Interviewer: The target is a bacterial RelE/ParE family toxin from a type II toxin-antitoxin system: MTYSLRIKASAARELARVDKSQKMRLVLAVDRLTENPHRGQQLKGELTGLRRIRVGDYRVIYEIDAGRLVVLVIRVGHRREIYRR

The starting binder is a nanobody: EVQLLESGGGEVQPGGSLRLSCAASGFKLGWYIMSWYRQAPGKQREWVSTIEPSGSIRYAESVKGRFTISRDNAKNTLYLQMSSLRAEDTAVYYCAKLLIIEIVNSPGAILFLYWGQGTLVTVKP

Co-folded model of the target and the binder:
Amino acid sequence: MTYSLRIKASAARELARVDKSQKMRLVLAVDRLTENPHRGQQLKGELTGLRRIRVGDYRVIYEIDAGRLVVLVIRVGHRREIYRR
Amino acid sequence: EVQLLESGGGEVQPGGSLRLSCAASGFKLGWYIMSWYRQAPGKQREWVSTIEPSGSIRYAESVKGRFTISRDNAKNTLYLQMSSLRAEDTAVYYCAKLLIIEIVNSPGAILFLYWGQGTLVTVKP
Repeated sequence: MTYSLRIKASAARELARVDKSQKMRLVLAVDRLTENPHRGQQLKGELTGLRRIRVGDYRVIYEIDAGRLVVLVIRVGHRREIYRR
Repeated sequence: EVQLLESGGGEVQPGGSLRLSCAASGFKLGWYIMSWYRQAPGKQREWVSTIEPSGSIRYAESVKGRFTISRDNAKNTLYLQMSSLRAEDTAVYYCAKLLIIEIVNSPGAILFLYWGQGTLVTVKP
């Protein structure tokens, strides 16, 4: 049983701006969440309920909808920029 | 780590047969959409065949009836049985894993193909 992947339109635009080589690493890391979505670190505070994985200097913030078997990518970005609004 | 390793290519006479293999590691091959692509010298890479987790199978018109895609989930291996080979089948054959990320509130998706290194098939006169 695997999860399906979804991405917010804003996060898709963030991913599109990433250099080609780093984009491949990010997409492969996100794809691995389909088999183990809980591997990312749980976040706290205002981001409670979300998880994060690290890919080099990049971060992916996502949530798990276990009822629908969906991993939703919320943000993709460089570690210095991903927490800005 | 996701890896795909193609093998089984070689030289064959017209009308001959070959079976290509793709050993997958780092993921469960049967859970994903898997495909074969090929690239002839000087041409763009083209789709050959796809097998879905459901077992649904599709073929390019140019190979339909001559090629058979299959998988062995216990060995985590994808296959392409090629028969009635022709000179135009000469190409490097690639195993590919399709990565799909659906965009919320949009009909679109991000599609990305992860490729193996390929195996050369040569059909000689």

Where do they meet?

Designer: The binder's CDR3 loop pairs with the target strand at Leu5 and Ile7 and covers a helical face bearing Met24, Val27, Leu28 and Asp31. CDR1 reaches target Thr2, Thr34 and Glu35. Numbering is sequential along each chain, with no antibody scheme. All structures and outcomes here are computed, and no binding has been measured.

Interviewer: Binder Glu102 makes backbone hydrogen bonds with target Leu5 and Ile7. Is Glu102 to Arg an upgrade or a downgrade?

Designer: A predicted upgrade, and it is carried forward. The backbone bonds are unchanged, so the contacts don't explain it, though removing the negative charge may matter.

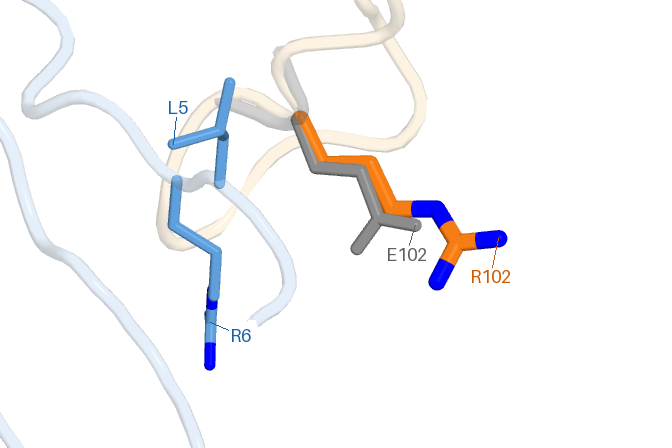
Binder Glu102 to Arg near target Leu5 and Arg6, with the old side chain gray, the new one orange and target residues blue. Dashes in these pictures mark polar contacts in a single prediction; the text counts only contacts that most of the models share.

Interviewer: Binder Tyr32 hydrogen-bonds to target Thr34 and Glu35, while binder Phe112 rests on target Met24 and Val27. Are Tyr32 to Thr and Phe112 to Arg tolerated together?

Designer: No, predicted affinity is lost, and both are dropped. Thr32 makes no lasting contact, and binder Trp31 loses target Glu35. Arg112 keeps Met24 but leaves Val27 and sits near the target's positive Lys23. Lost hydrogen bonds, charge repulsion or both could be responsible.

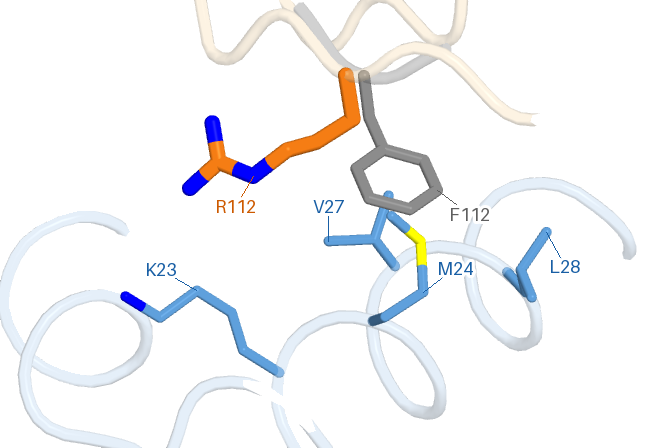
Binder Phe112 to Arg, with target Lys23, Met24, Val27 and Leu28.

Interviewer: With only that hydrogen-bonding tyrosine changed, Tyr32 to Ile, is the binder worse than the best design so far?

Designer: Yes, it is predicted to bind worse, so Tyr32 stays. Ile32 has no stable partner, binder Lys28 and Trp31 lose target Glu35, and binder Leu99 loses target Leu28. Tyrosine's reach and hydroxyl probably help hold CDR1 in place.

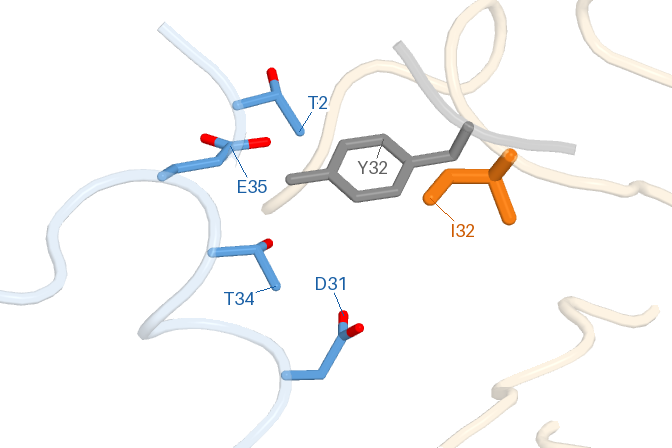
Binder Tyr32 to Ile, with target Thr2, Asp31, Thr34 and Glu35.

Interviewer: Binder Val104 lies against target Ile7 and bonds to its backbone. Would Val104 to Ala change binding?

Designer: Essentially not, in the prediction, and Val104 stays. Alanine keeps the backbone bond but loses the packing. Binder Ile103 also loses target Ile7 and Ala12, and binder Ile110 loses Ile7. The backbone pairing may be what counts here.

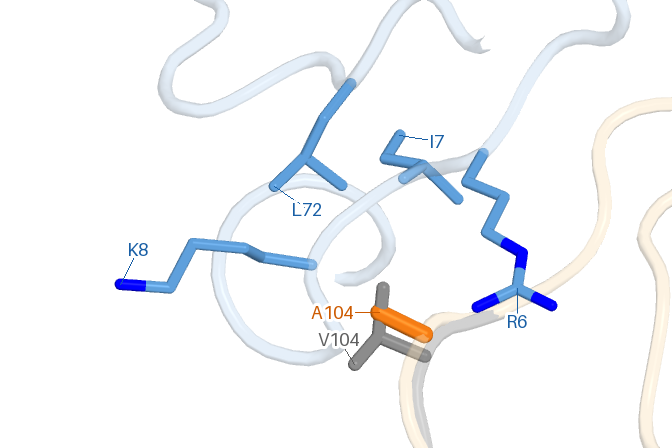
Binder Val104 to Ala, with target Arg6, Ile7, Lys8 and Leu72.

Interviewer: In CDR1, Trp31 covers target Met1, Thr2 and Glu35. Is Trp31 to Leu harmful or helpful?

Designer: Neither, by prediction, so Trp31 remains. Leucine touches only Thr2, while binder Arg102 comes against the like-charged target Arg6. The large ring seems dispensable.

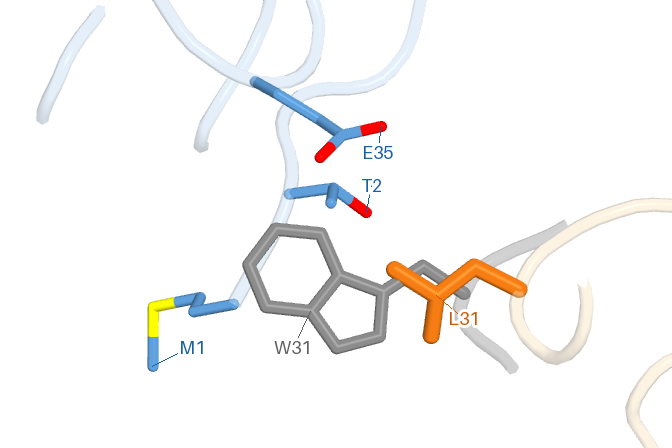
Binder Trp31 to Leu, with target Met1, Thr2 and Glu35.

Interviewer: In CDR3, Leu99 sits on target Val27, Leu28 and Asp31. Is Leu99 to Ile a step up or down?

Designer: A step up in modelled binding, and it is kept. Ile99 touches just Val27 and Asp31, binder Ile103 loses target Ala12, and binder Ile110 loses target Ile7. Those losses don't explain a gain. Isoleucine branches close to the backbone, which might favor an extended conformation here.

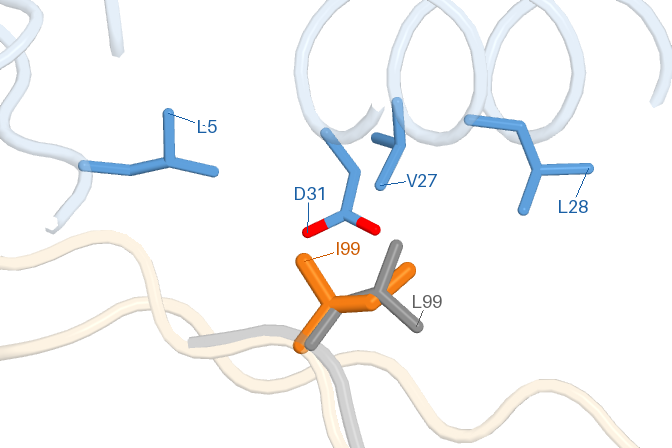
Binder Leu99 to Ile, with target Leu5, Val27, Leu28 and Asp31.

Interviewer: Binder Arg102 pairs through its backbone with target Leu5 and Ile7. Is Arg102 to Asp tolerated without loss of affinity?

Designer: No, computed affinity falls, and Arg102 stays. Aspartate keeps the same bonds. Both acidic residues trail arginine, which suggests that negative charge is unwelcome, although no contact shows why.

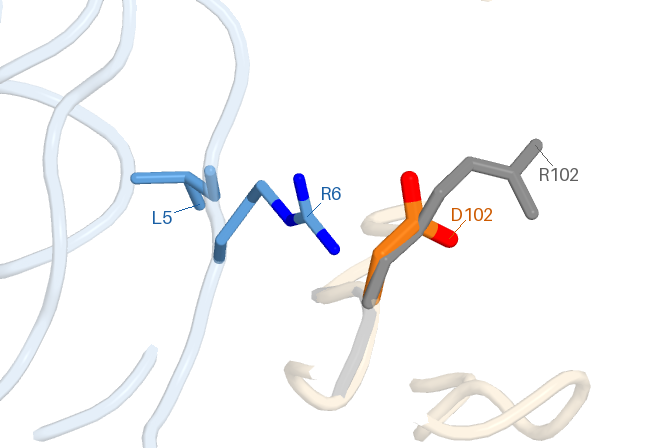
Binder Arg102 to Asp, with target Leu5 and Arg6.

Interviewer: In CDR1, the backbone of Lys28 hydrogen-bonds to target Glu35. Is the binder worse after Lys28 to Thr?

Designer: No, it is predicted to bind better and becomes the best design so far. Thr28 keeps the backbone bond and adds one from its hydroxyl to Glu35. That bond may help, or the benefit may come from removing the long, flexible lysine.

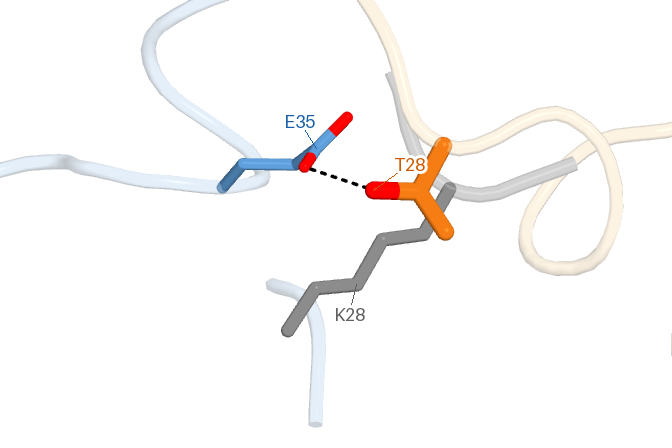
Binder Lys28 to Thr, with target Glu35.

Interviewer: Binder Arg102 and Val104 both pair with the target strand, and the valine now touches target Arg6, Ile7 and Lys8. Would Arg102 to Tyr with Val104 to Ile bind any differently?

Designer: No real difference is expected, and neither is adopted. The backbone bonds persist, and Ile104 also reaches target Leu72. Both mutations could be neutral, or they could offset each other.

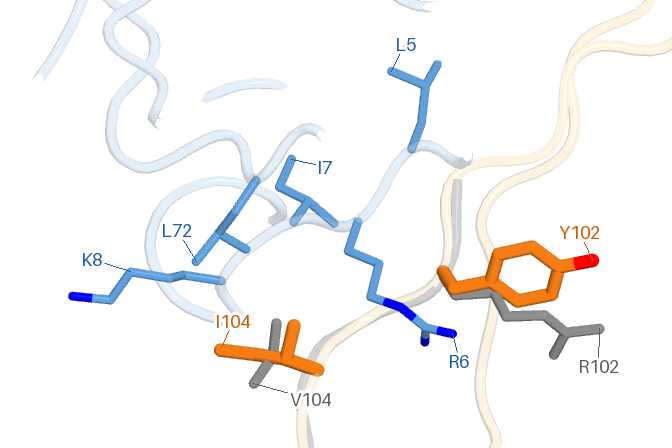
Binder Arg102 to Tyr and Val104 to Ile, with target Leu5, Arg6, Ile7, Lys8 and Leu72.

Interviewer: Binder Tyr32 still bonds to target Thr34 and Glu35. Does Tyr32 to Leu help or harm?

Designer: It harms predicted binding and is dropped. Leu32 has no settled contact, although binder Val2 now touches target Arg32. Like isoleucine, leucine has no hydroxyl, so hydrophobic bulk alone seems insufficient at this polar patch.

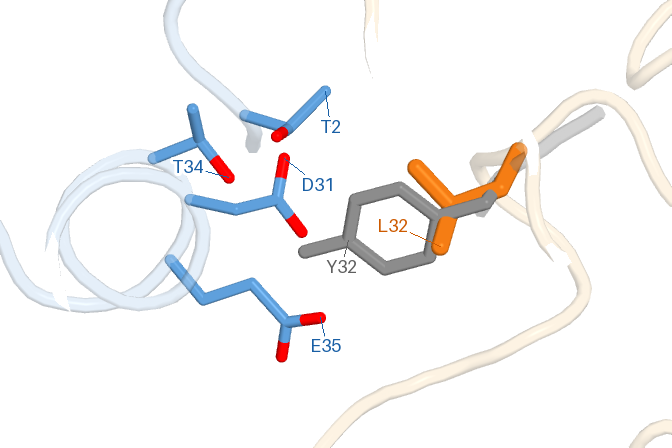
Binder Tyr32 to Leu, with target Thr2, Asp31, Thr34 and Glu35.

Interviewer: Binder Thr28 holds target Glu35 through backbone and side chain. Is Thr28 to Asn an upgrade or a downgrade?

Designer: A sideways move in the prediction, so Thr28 stays. Asparagine makes both bonds and also leans against Glu35. Its amide can apparently stand in for the hydroxyl.

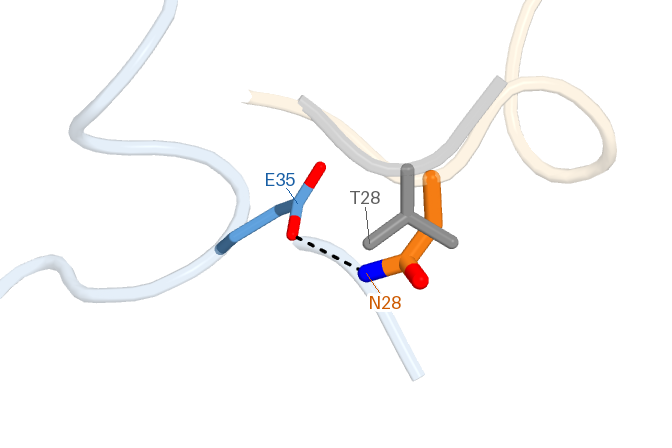
Binder Thr28 to Asn, with target Glu35.

Interviewer: Binder Val104 contacts target Arg6, Ile7 and Lys8. Is Val104 to Ile tolerated on its own?

Designer: Yes, with predicted affinity about unchanged, and valine remains. Isoleucine again adds target Leu72. Smaller and larger side chains fare alike, which points to the backbone bond they share.

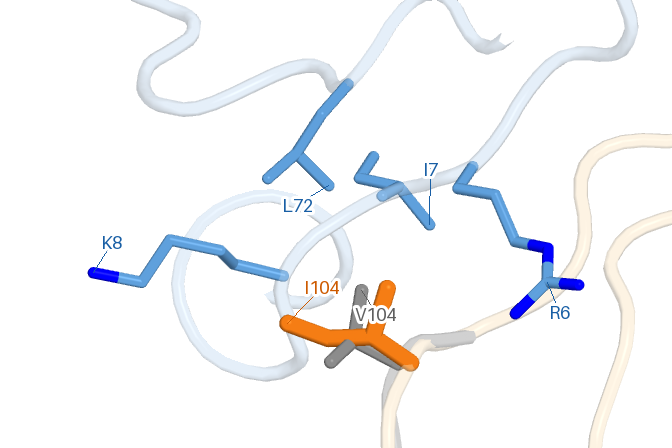
Binder Val104 to Ile, with target Arg6, Ile7, Lys8 and Leu72.

Interviewer: In CDR3, Ile110 is modelled here against target Ile7 and Ala12, and Tyr114 against target Leu28. Do Ile110 to Leu and Tyr114 to Ile together make a worse binder?

Designer: No, it is predicted to bind better, and both are carried forward. Leu110 touches only Ile7, and Ile114 keeps Leu28. These shapes may fit the hydrophobic surface better, but no new contact explains the gain, and neither mutation can be credited alone.

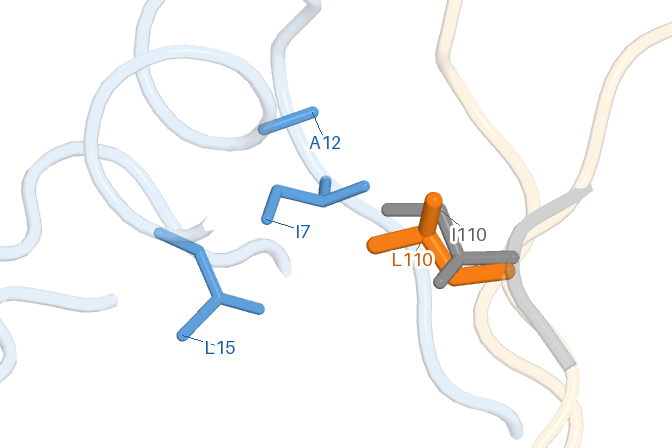
Binder Ile110 to Leu, with target Ile7, Ala12 and Leu15.

Interviewer: Binder Phe112 rests on target Met24 and Val27. Would Phe112 to Ile alter binding?

Designer: Predicted binding is essentially the same, and Phe112 stays. Isoleucine keeps both contacts, though binder Leu110 loses target Ile7. A nonpolar side chain seems sufficient, with or without a ring.

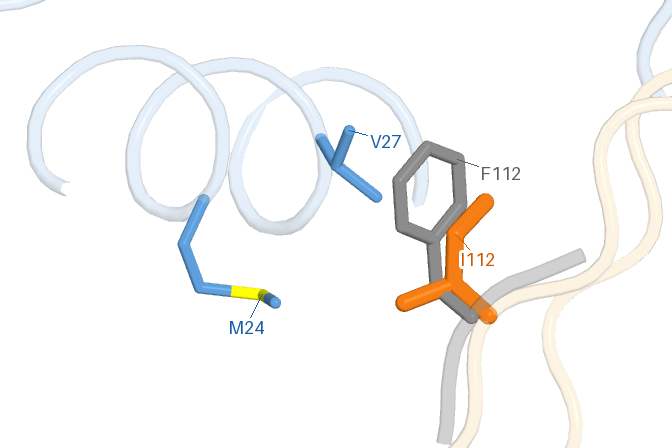
Binder Phe112 to Ile, with target Met24 and Val27.

Interviewer: Is Thr28 to Tyr, replacing the binder side chain that bonds to target Glu35, harmful or helpful?

Designer: Neither, as computed, so Thr28 remains. Tyrosine keeps only the backbone bond. Threonine's earlier gain therefore probably owes more to removing lysine than to the extra hydrogen bond.

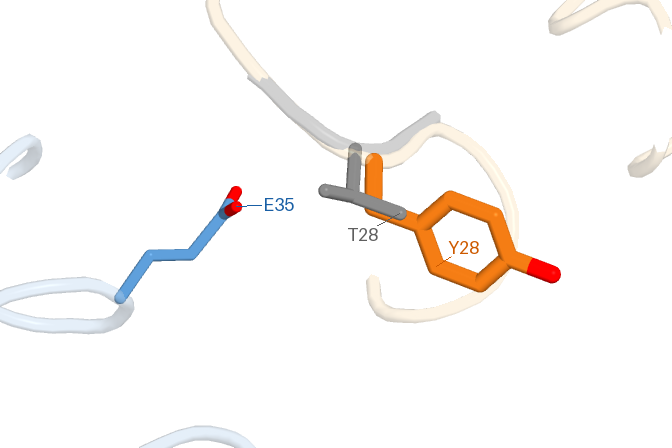
Binder Thr28 to Tyr, with target Glu35.

Interviewer: Binder Arg102 still pairs with target Leu5 and Ile7. Is Arg102 to Tyr alone an upgrade or a downgrade?

Designer: Neither is predicted, and Arg102 stays. The backbone bonds hold. Since neutral tyrosine matches arginine, avoiding an acid seems more important than supplying a positive charge.

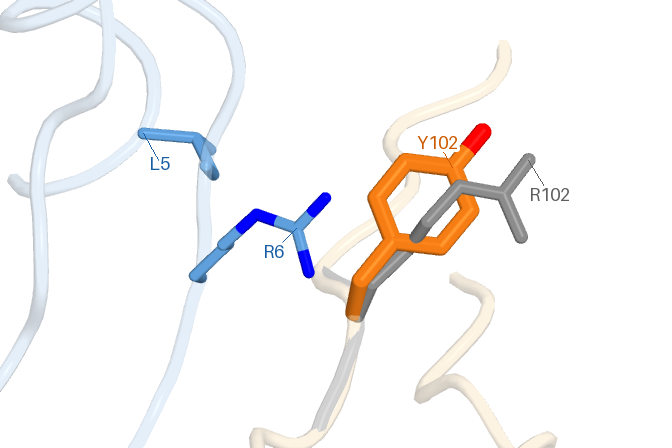
Binder Arg102 to Tyr, with target Leu5 and Arg6.

Interviewer: Which variant is best overall?

Designer: The one combining Lys28 to Thr, Leu99 to Ile, Glu102 to Arg, Ile110 to Leu and Tyr114 to Ile. It is predicted to bind far better than the start, with a confidently modelled interface. Its sequence is: EVQLLESGGGEVQPGGSLRLSCAASGFTLGWYIMSWYRQAPGKQREWVSTIEPSGSIRYAESVKGRFTISRDNAKNTLYLQMSSLRAEDTAVYYCAKLIIIRIVNSPGALLFLIWGQGTLVTVKP

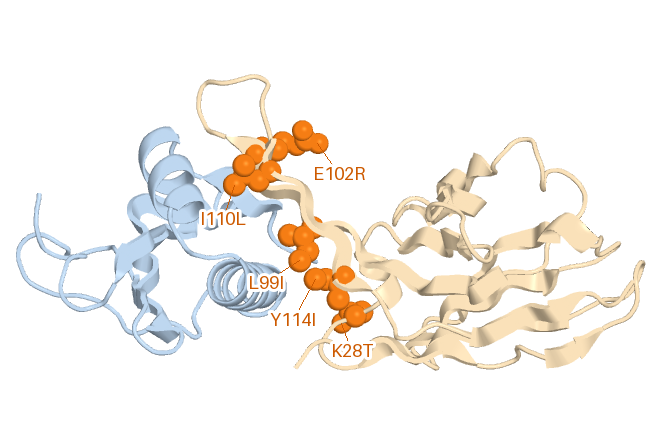
The final complex, with the target pale blue, the binder pale orange and side chains that differ from the start as orange spheres.

Interviewer: What does this target want from a binder?

Designer: The predictions favor a CDR3 whose backbone at 102 and 104 pairs with target Leu5 and Ile7. Arginine or tyrosine suits 102, and alanine, valine or isoleucine suits 104. They also favor nonpolar cover nearby: binder Ile99 on target Val27 and Asp31, phenylalanine or isoleucine at 112 on target Met24 and Val27, and the binder pair Leu110 and Ile114 on target Ile7 and Leu28. Binder Ile101 lies along the strand and binder Lys97 forms a salt bridge with target Asp31, though no variant tests either.

In CDR1, they favor Tyr32 bonding to target Thr34 and Glu35, with tryptophan or leucine at 31 and threonine, asparagine or tyrosine at 28. They disfavor lysine at 28, an acid at 102, aliphatic replacements for Tyr32 and possibly arginine at 112, which appears only alongside another mutation.